Antibody replacements against a bacterial thioesterase domain-containing protein

The target was a bacterial thioesterase domain-containing protein: MSIIELLGLKTTLISAEKTIVSVSVSDKLMQPYGIVHGGVNALLAETAASLGAKATLPPEYIPVGVDIQTHHLKAVSAGHLIATAEPINIGHSIQVWSVTIHEQTANIVTSFSTVTIKCQKNNK

The starting antibody Fv, numbered sequentially along each chain, was: VH: QVQLVQSGAEVKKPGASVKVSCKAFGYTFTDYYMHWVRQAPGQGLEWVGWISKDGRFTNYAQKFQGRVTMTRDTSISTAYMELSRLRSDDTAVYYCARDDRYPFTLVIWGQGTMVTVSS VL: DIQMTQSPSSVSASVGDRVTIACRASESVSAGVNWYQQRPGKAPQLLIYAADILASGVPSRFSGSGSGTDFTLTINSLQPEDFATYYCQQQLRFPPTFGGGTKLEIK

Predicted complex (target, then binder):
């Protein structure tokens, strides 16, 4: 079972322009203080950016994460987190993506990330 | 209040073109994509295409590729869909629809524009 | 393109009934399925997104479920305003595609 399945991440849009991954807040995502673990923001952002990058690539290429910088802006204890990845720069070998995480019930931005992706040929 | 107001019904002959307008009110036009969906009489919904919020990117369903052009004019908050080389099976109500940005679903719809193609 | 097949194409039911509408994708669409309601002569309205999340203002008698290829919309305790046509739509992959619709009629 992948971490995507284990944590209940849902993919609702994949494209070169916009990719959306969401998760419903549940006990599986919590840290000891009763709020969503900050690492969930990075996981969502990496997942959304990687799917977006894959959508820009020929079938034989895979996206590989190089760097992620995540800002945790608001604590979340309930609702649905929606990560939206959009391209900043799509190079031949290096791509940079922005990912905004929005909590649906409160209608607020709760996290922002930049993700650097290396595009490499999958020989397997 | 947020709304989309479309141009009036059109009757066209086969081979002609039609251009449908969609004027936006009550929101920042350049914050959202615009989508176009059609519905032939008595039939289901069919996605035609979208245009990005700044107009730089368009995506069209394959069956319309080469016949449809989507544009937007931000100075008057208006989107356009032009369909050329019309044929009788293009007879449909054409809707413009705005997404809600997150989760990118179609939540605001225009009233629809009936386009009838007949000889 | 990903084809969305709805069943049944129509259903007759009474106020208070429970109705389930099915939608099958020709290939996996993950959770990228939305449900729309369309009343006669009106534009569609969003009911469900991400397979199972209610849109704002939608009554709790509506629910969605599924992932991958098989999805359902359930309406518990039908009300008079629920008699309409229902469409599933995948948005996971370009182009977004709709099912053929299910017309819900009063018995």
């Amino acid at each position: 079972m992948s971490i995507i399945e284990l944590l209940g991440l849902k993919t609702t849009l994949i494209s070169a322009e916009k990719t959306i991954v969401s998760v419903s807040v549940s006990d599986k995502l919590m840290q000891p203080y009763g709020i969503v673990h900050g690492g969930v923001n990075a996981l969502l952002a990496e997942t959304a950016a990687s799917l977006g990058a894959k959508a820009t690539l020929p079938p034989e290429y895979i996206p590989v994460g190089v760097d992620i910088q995540t800002h945790h802006l608001k604590a979340v204890s309930a609702g649905h987190l929606i990560a939206t990845a959009e391209p900043i720069n799509i190079g031949h070998s290096i791509q940079v993506w922005s990912v905004t995480i929005h909590e649906q019930t409160a209608n607020i931005v709760t996290s922002f990330s930049t993700v650097t992706i290396k595009c490499q040929k999958n020989n397997k | 209040q947020v709304q989309l107001v479309q141009s009036g019904a059109e009757v066209k002959k086969p081979g002609a073109s039609v251009k449908v307008s969609c004027k936006a009110f009550g929101y920042t036009f350049t914050d959202y994509y615009m989508h176009w969906v059609r519905q032939a009489p008595g039939q289901g919904l069919e996605w035609v295409g979208w245009i990005s919020k700044d107009g730089r990117f368009t995506n069209y369903a394959q069956k319309f590729q080469g016949r449809v052009t989507m544009t937007r004019d931000t100075s008057i908050s208006t989107a356009y869909m032009e369909l050329s080389r019309l044929r009788s099976d293009d007879t449909a109500v054409y809707y413009c629809a705005r997404d809600d940005r997150y989760p990118f679903t179609l939540v605001i719809w225009g009233q629809g524009t009936m386009v009838t193609v007949s000889s | 393109d990903i084809q969305m097949t709805q069943s049944p194409s129509s259903v007759s039911a009474s106020v208070g009934d429970r109705v389930t509408i099915a939608c099958r994708a020709s290939e996996s669409v993950s959770a990228g399925v939305n449900w729309y309601q369309q009343r006669p002569g009106k534009a569609p309205q969003l009911l469900i997104y991400a397979a199972d999340i209610l849109a704002s203002g939608v009554p709790s008698r509506f629910s969605g479920s599924g992932s991958g290829t098989d999805f359902t919309l359930t309406i518990n305790s039908l009300q008079p305003e629920d008699f309409a046509t229902y469409y599933c739509q995948q948005q996971l992959r370009f182009p977004p595609t709709f099912g053929g619709g299910t017309k819900l009629e009063i018995k």

All structures and effects on binding were computed predictions, and none was tested by experiment.

Round 1. The first replacement was L to Q at light-chain position 92, where leucine lay against target T11, T12, L13 and I14 and shared a backbone hydrogen bond with I14. The result was a large predicted loss, and the starting design remained the parent sequence. No reliable complex emerged, perhaps because a polar amide could not replace leucine's hydrophobic cover over this strand.

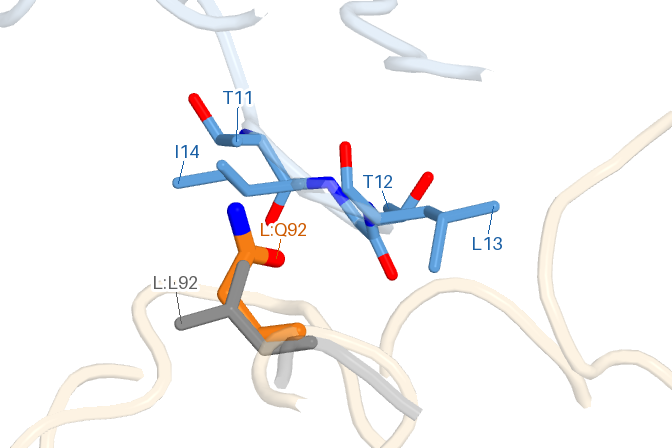
Light-chain L to Q at position 92 is overlaid on the parent pose, with the old side chain gray, the new one orange and target T11 to I14 blue. In every panel, a dashed line is a polar contact in that particular model; the text follows the consensus of the predictions, so the two can differ.

Round 2. The light chain took A to Y at position 50 and Q to S at position 91. The alanine had grazed target K10 and T12, and the glutamine had hydrogen-bonded to the T12 backbone. The pair was far inferior by the score and was dropped. The antibody sat differently, with its Y50 against target P58, Y61 and H92 and its S91 lacking a steady partner. Added bulk, the lost bond or both may have displaced it.

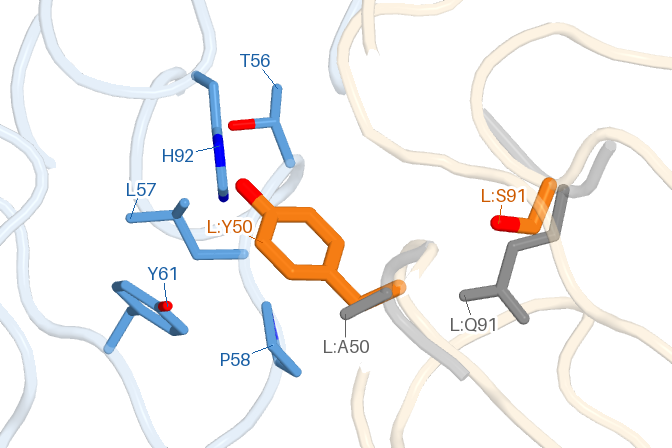
Light-chain A to Y at position 50 and Q to S at position 91 appear near target P58, Y61 and H92, with the parent overlaid on the new pose.

Round 3. W to N at heavy-chain position 50 came with I to H at light-chain position 53. The tryptophan had brushed target E17, while the isoleucine had rested on target H80. Together they were expected to hurt badly, and neither was kept. The antibody could not be placed with confidence. Both replacements removed nonpolar surface, but their effects could not be separated.

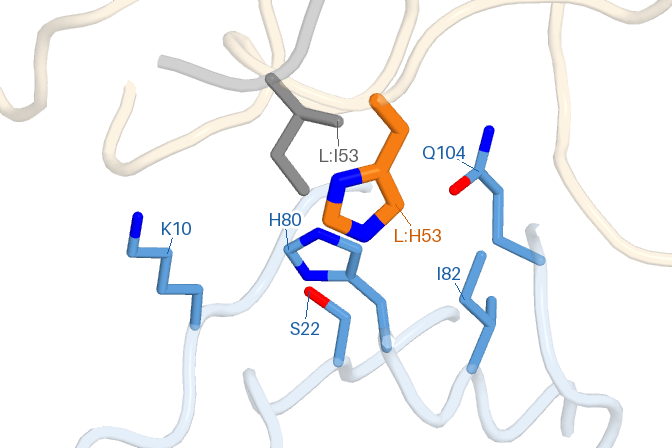
Light-chain I to H at position 53 is shown with target K10, H80, I82 and Q104.

Round 4. Next came K to R at heavy-chain position 53 and S to N at light-chain position 30. The lysine had scarcely reached target E86, and the serine had hydrogen-bonded to the target T11 backbone. This was a predicted gain, and both entered the parent sequence. Arginine formed a salt bridge with E86, asparagine kept the bond while fitting against T11, and heavy-chain W50 settled onto target E17. Either longer side chain may have helped by closing a gap.

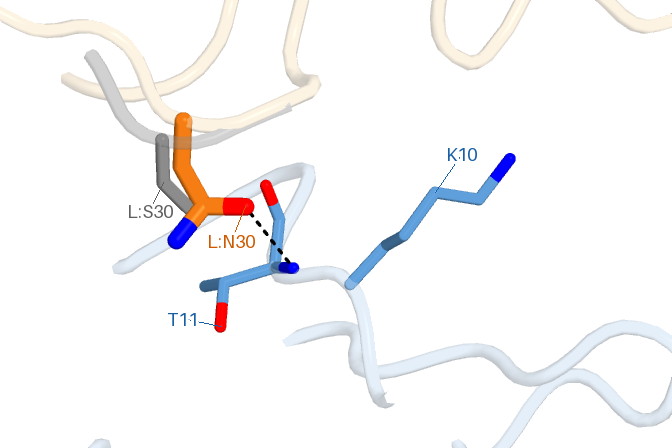
Light-chain S to N at position 30 is shown beside target K10 and T11.

Round 5. P to K at heavy-chain position 103 was paired with L to S at light-chain position 92. The proline had contacted target I82, and the leucine had covered target T11 to I14. By the score the variant was far inferior, so the parent sequence stood. Lysine still met I82, but serine retained only the backbone bond to I14. New polar contacts elsewhere, including a salt bridge from heavy-chain D99 to target K18, apparently could not offset the losses, among which leucine's packing was a likely factor.

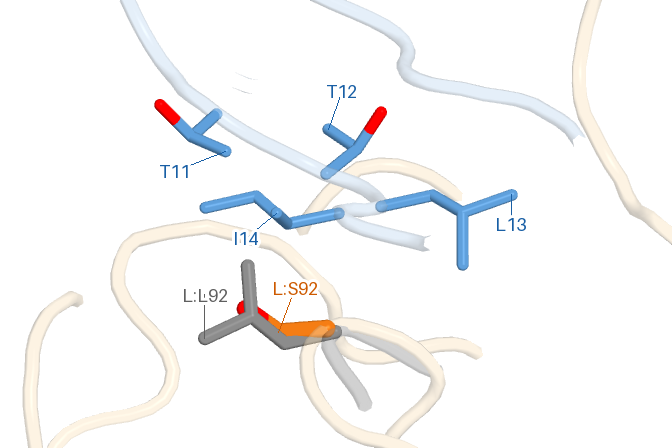
Light-chain L to S at position 92 is shown along target T11 to I14.

Round 6. The light chain received I to L at position 53, which lay against target H80, and P to L at position 96, which had no lasting target contact. The pair was expected to help and was carried forward. Light-chain L53 still met H80, L96 found no steady partner, and heavy-chain P103 eased away from target I82. These contacts did not explain the gain.

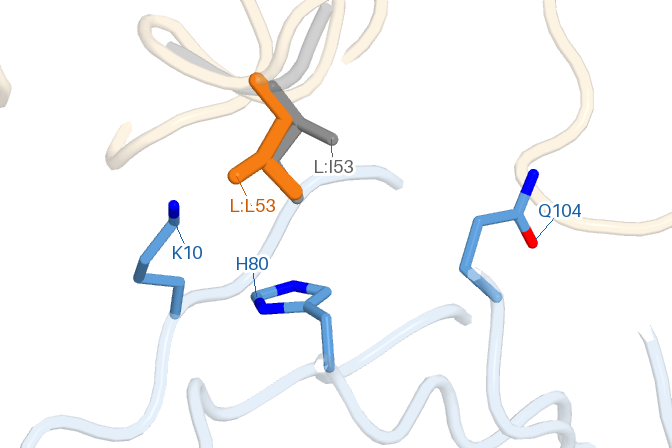
Light-chain I to L at position 53 appears with target K10, H80 and Q104.

Round 7. This round combined F to L at heavy-chain position 104 with Y to Q at light-chain position 49. The phenylalanine had spanned target L13, K18 and I20, and the framework tyrosine had leaned on target Q104. A predicted loss followed, and both were discarded. Leucine reached only L13, while glutamine merely skimmed target I82 and Q104. The aromatic rings probably offered broader packing surfaces, though neither was tested alone.

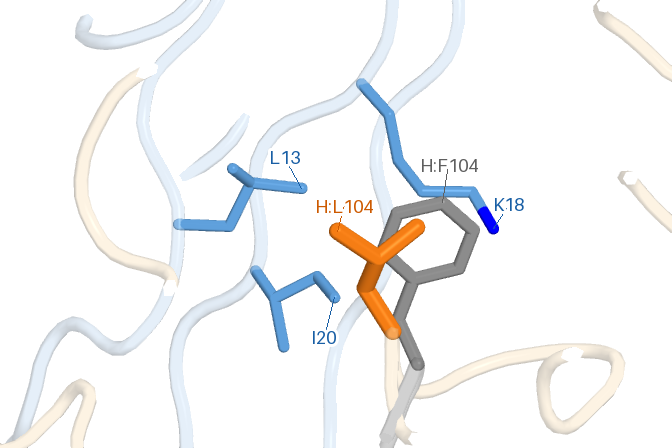
Heavy-chain F to L at position 104 is shown with target L13, K18 and I20.

Round 8. The sole replacement was G to T at light-chain position 32, by then in only light contact with target T11 and T12. It was expected to hurt severely and was not retained. No dependable binding arrangement was found. A branched side chain may have crowded the strand or disfavored a backbone shape open to glycine.

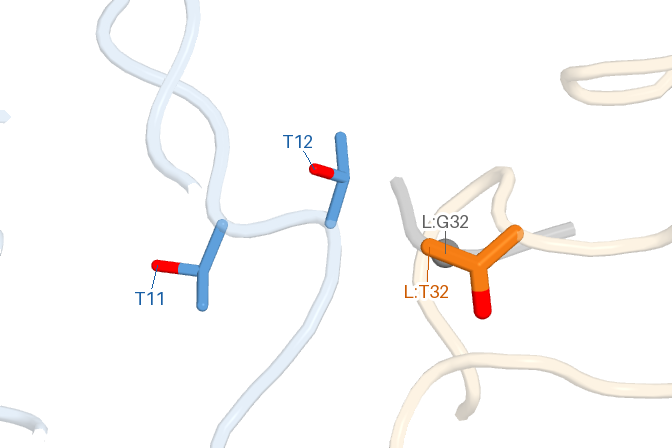
Light-chain G to T at position 32 appears beside target T11 and T12.

Round 9. L to H at light-chain position 92 again altered the residue covering target T11 to I14. It was inferior by the score, and leucine stayed. Histidine kept the backbone bond but packed only against I14. Like glutamine and serine, it was more polar than leucine, suggesting that this site favored broad hydrophobic contact.

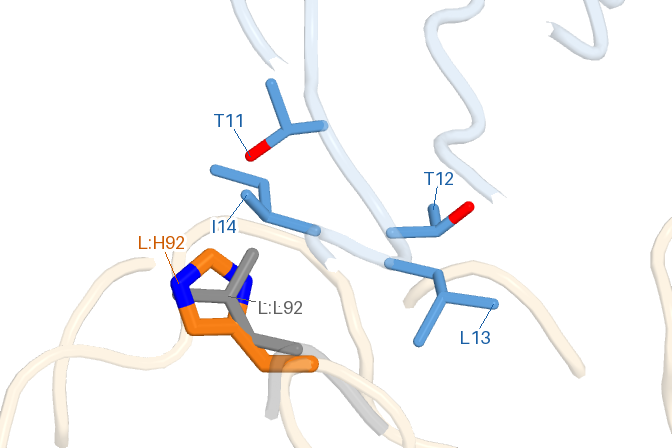
Light-chain L to H at position 92 is drawn with target T11 to I14.

Round 10. Y to V at heavy-chain position 102 replaced a residue that touched target T84, T100 and H102 and made a backbone hydrogen bond to Q104. The prediction was essentially unchanged, and the parent sequence was kept. Valine nestled against target I82 and H102, which may have compensated for the missing ring.

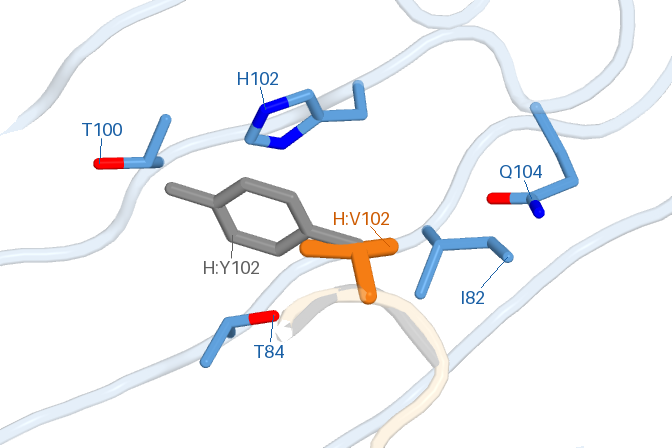
Heavy-chain Y to V at position 102 appears among target I82, T84, T100, H102 and Q104.

Round 11. P to T at heavy-chain position 103 changed a residue then only grazing target I20, I82 and Q104. Superior by the score, this variant became the parent sequence. Threonine itself made little contact, but heavy-chain R101 and Y102 gained backbone hydrogen bonds to target K18 and T84, respectively, while some packing on those target residues was lost. Removing proline's constraint plausibly let the loop adjust.

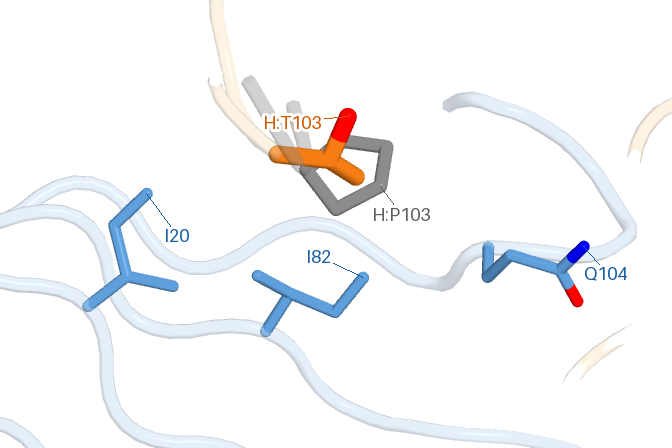
Heavy-chain P to T at position 103 is shown near target I20, I82 and Q104.

Round 12. The light chain took A to L at position 31 and Q to I at position 91. The alanine had touched target K10 and shared a backbone bond with T11, and the glutamine had bonded to the T12 backbone. The predicted loss was large, and neither was adopted. No credible complex formed, possibly through crowding at position 31 or the loss of glutamine's hydrogen bond.

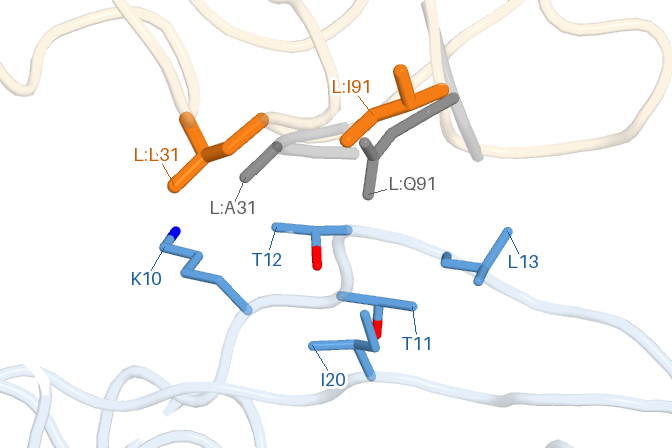
Light-chain A to L at position 31 and Q to I at position 91 appear with target K10 to L13 and I20.

Round 13. N to L at light-chain position 30 replaced a residue that lay against target T11 and bonded to its backbone. The two designs were about level by the score, and asparagine remained. Leucine kept the packing without the bond, suggesting that this bond was dispensable.

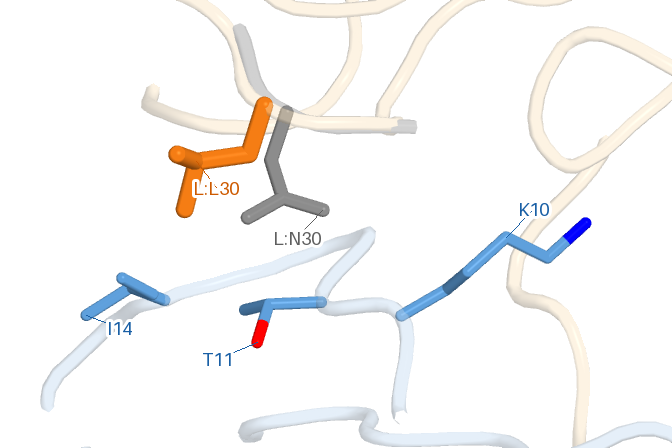
Light-chain N to L at position 30 is drawn beside target K10, T11 and I14.

Round 14. G to N at light-chain position 32 accompanied L to Y at light-chain position 53. The glycine had brushed target T11 and T12, and the leucine had rested on target H80. The combination was expected to hurt greatly and was set aside. The antibody had no reliable placement. Losing glycine could have sufficed, as in round 8, although tyrosine may have contributed.

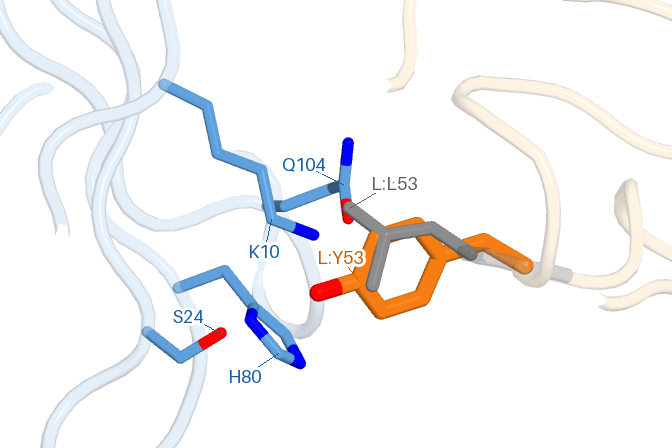
Light-chain L to Y at position 53 appears with target K10, S24, H80 and Q104.

The best design came from round 11 and was far superior to the start by the score. It carried heavy-chain R53 and T103 and light-chain N30, L53 and L96, and its modeled interface was confident.

Its sequence was: VH: QVQLVQSGAEVKKPGASVKVSCKAFGYTFTDYYMHWVRQAPGQGLEWVGWISRDGRFTNYAQKFQGRVTMTRDTSISTAYMELSRLRSDDTAVYYCARDDRYTFTLVIWGQGTMVTVSS VL: DIQMTQSPSSVSASVGDRVTIACRASESVNAGVNWYQQRPGKAPQLLIYAADLLASGVPSRFSGSGSGTDFTLTINSLQPEDFATYYCQQQLRFPLTFGGGTKLEIK

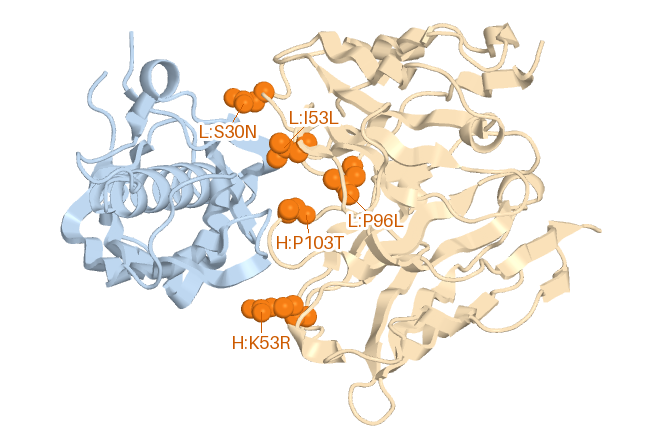
The final complex shows the target in pale blue and the antibody in pale orange, with replaced side chains as orange spheres.

Overall, the predictions favored a light chain fitted closely to the target strand from K10 to I14. The clearest preferences were for hydrophobic leucine at light-chain position 92 and glycine at 32. Paired replacements more tentatively supported small residues at light-chain 31 and 50, a hydrogen-bonding glutamine at 91, and an aliphatic residue at 53 against target H80. Acidic light-chain D52 paired with target K10 but was never varied.

In the heavy chain, the predictions favored threonine over proline at 103 and, less certainly, arginine at 53 facing target E86 and an aromatic ring at 104 over target L13 and K18. Heavy-chain 102 tolerated valine, and light-chain 30 tolerated leucine. The changes most clearly disfavored were polar replacements at light-chain 92 and added bulk at light-chain 32.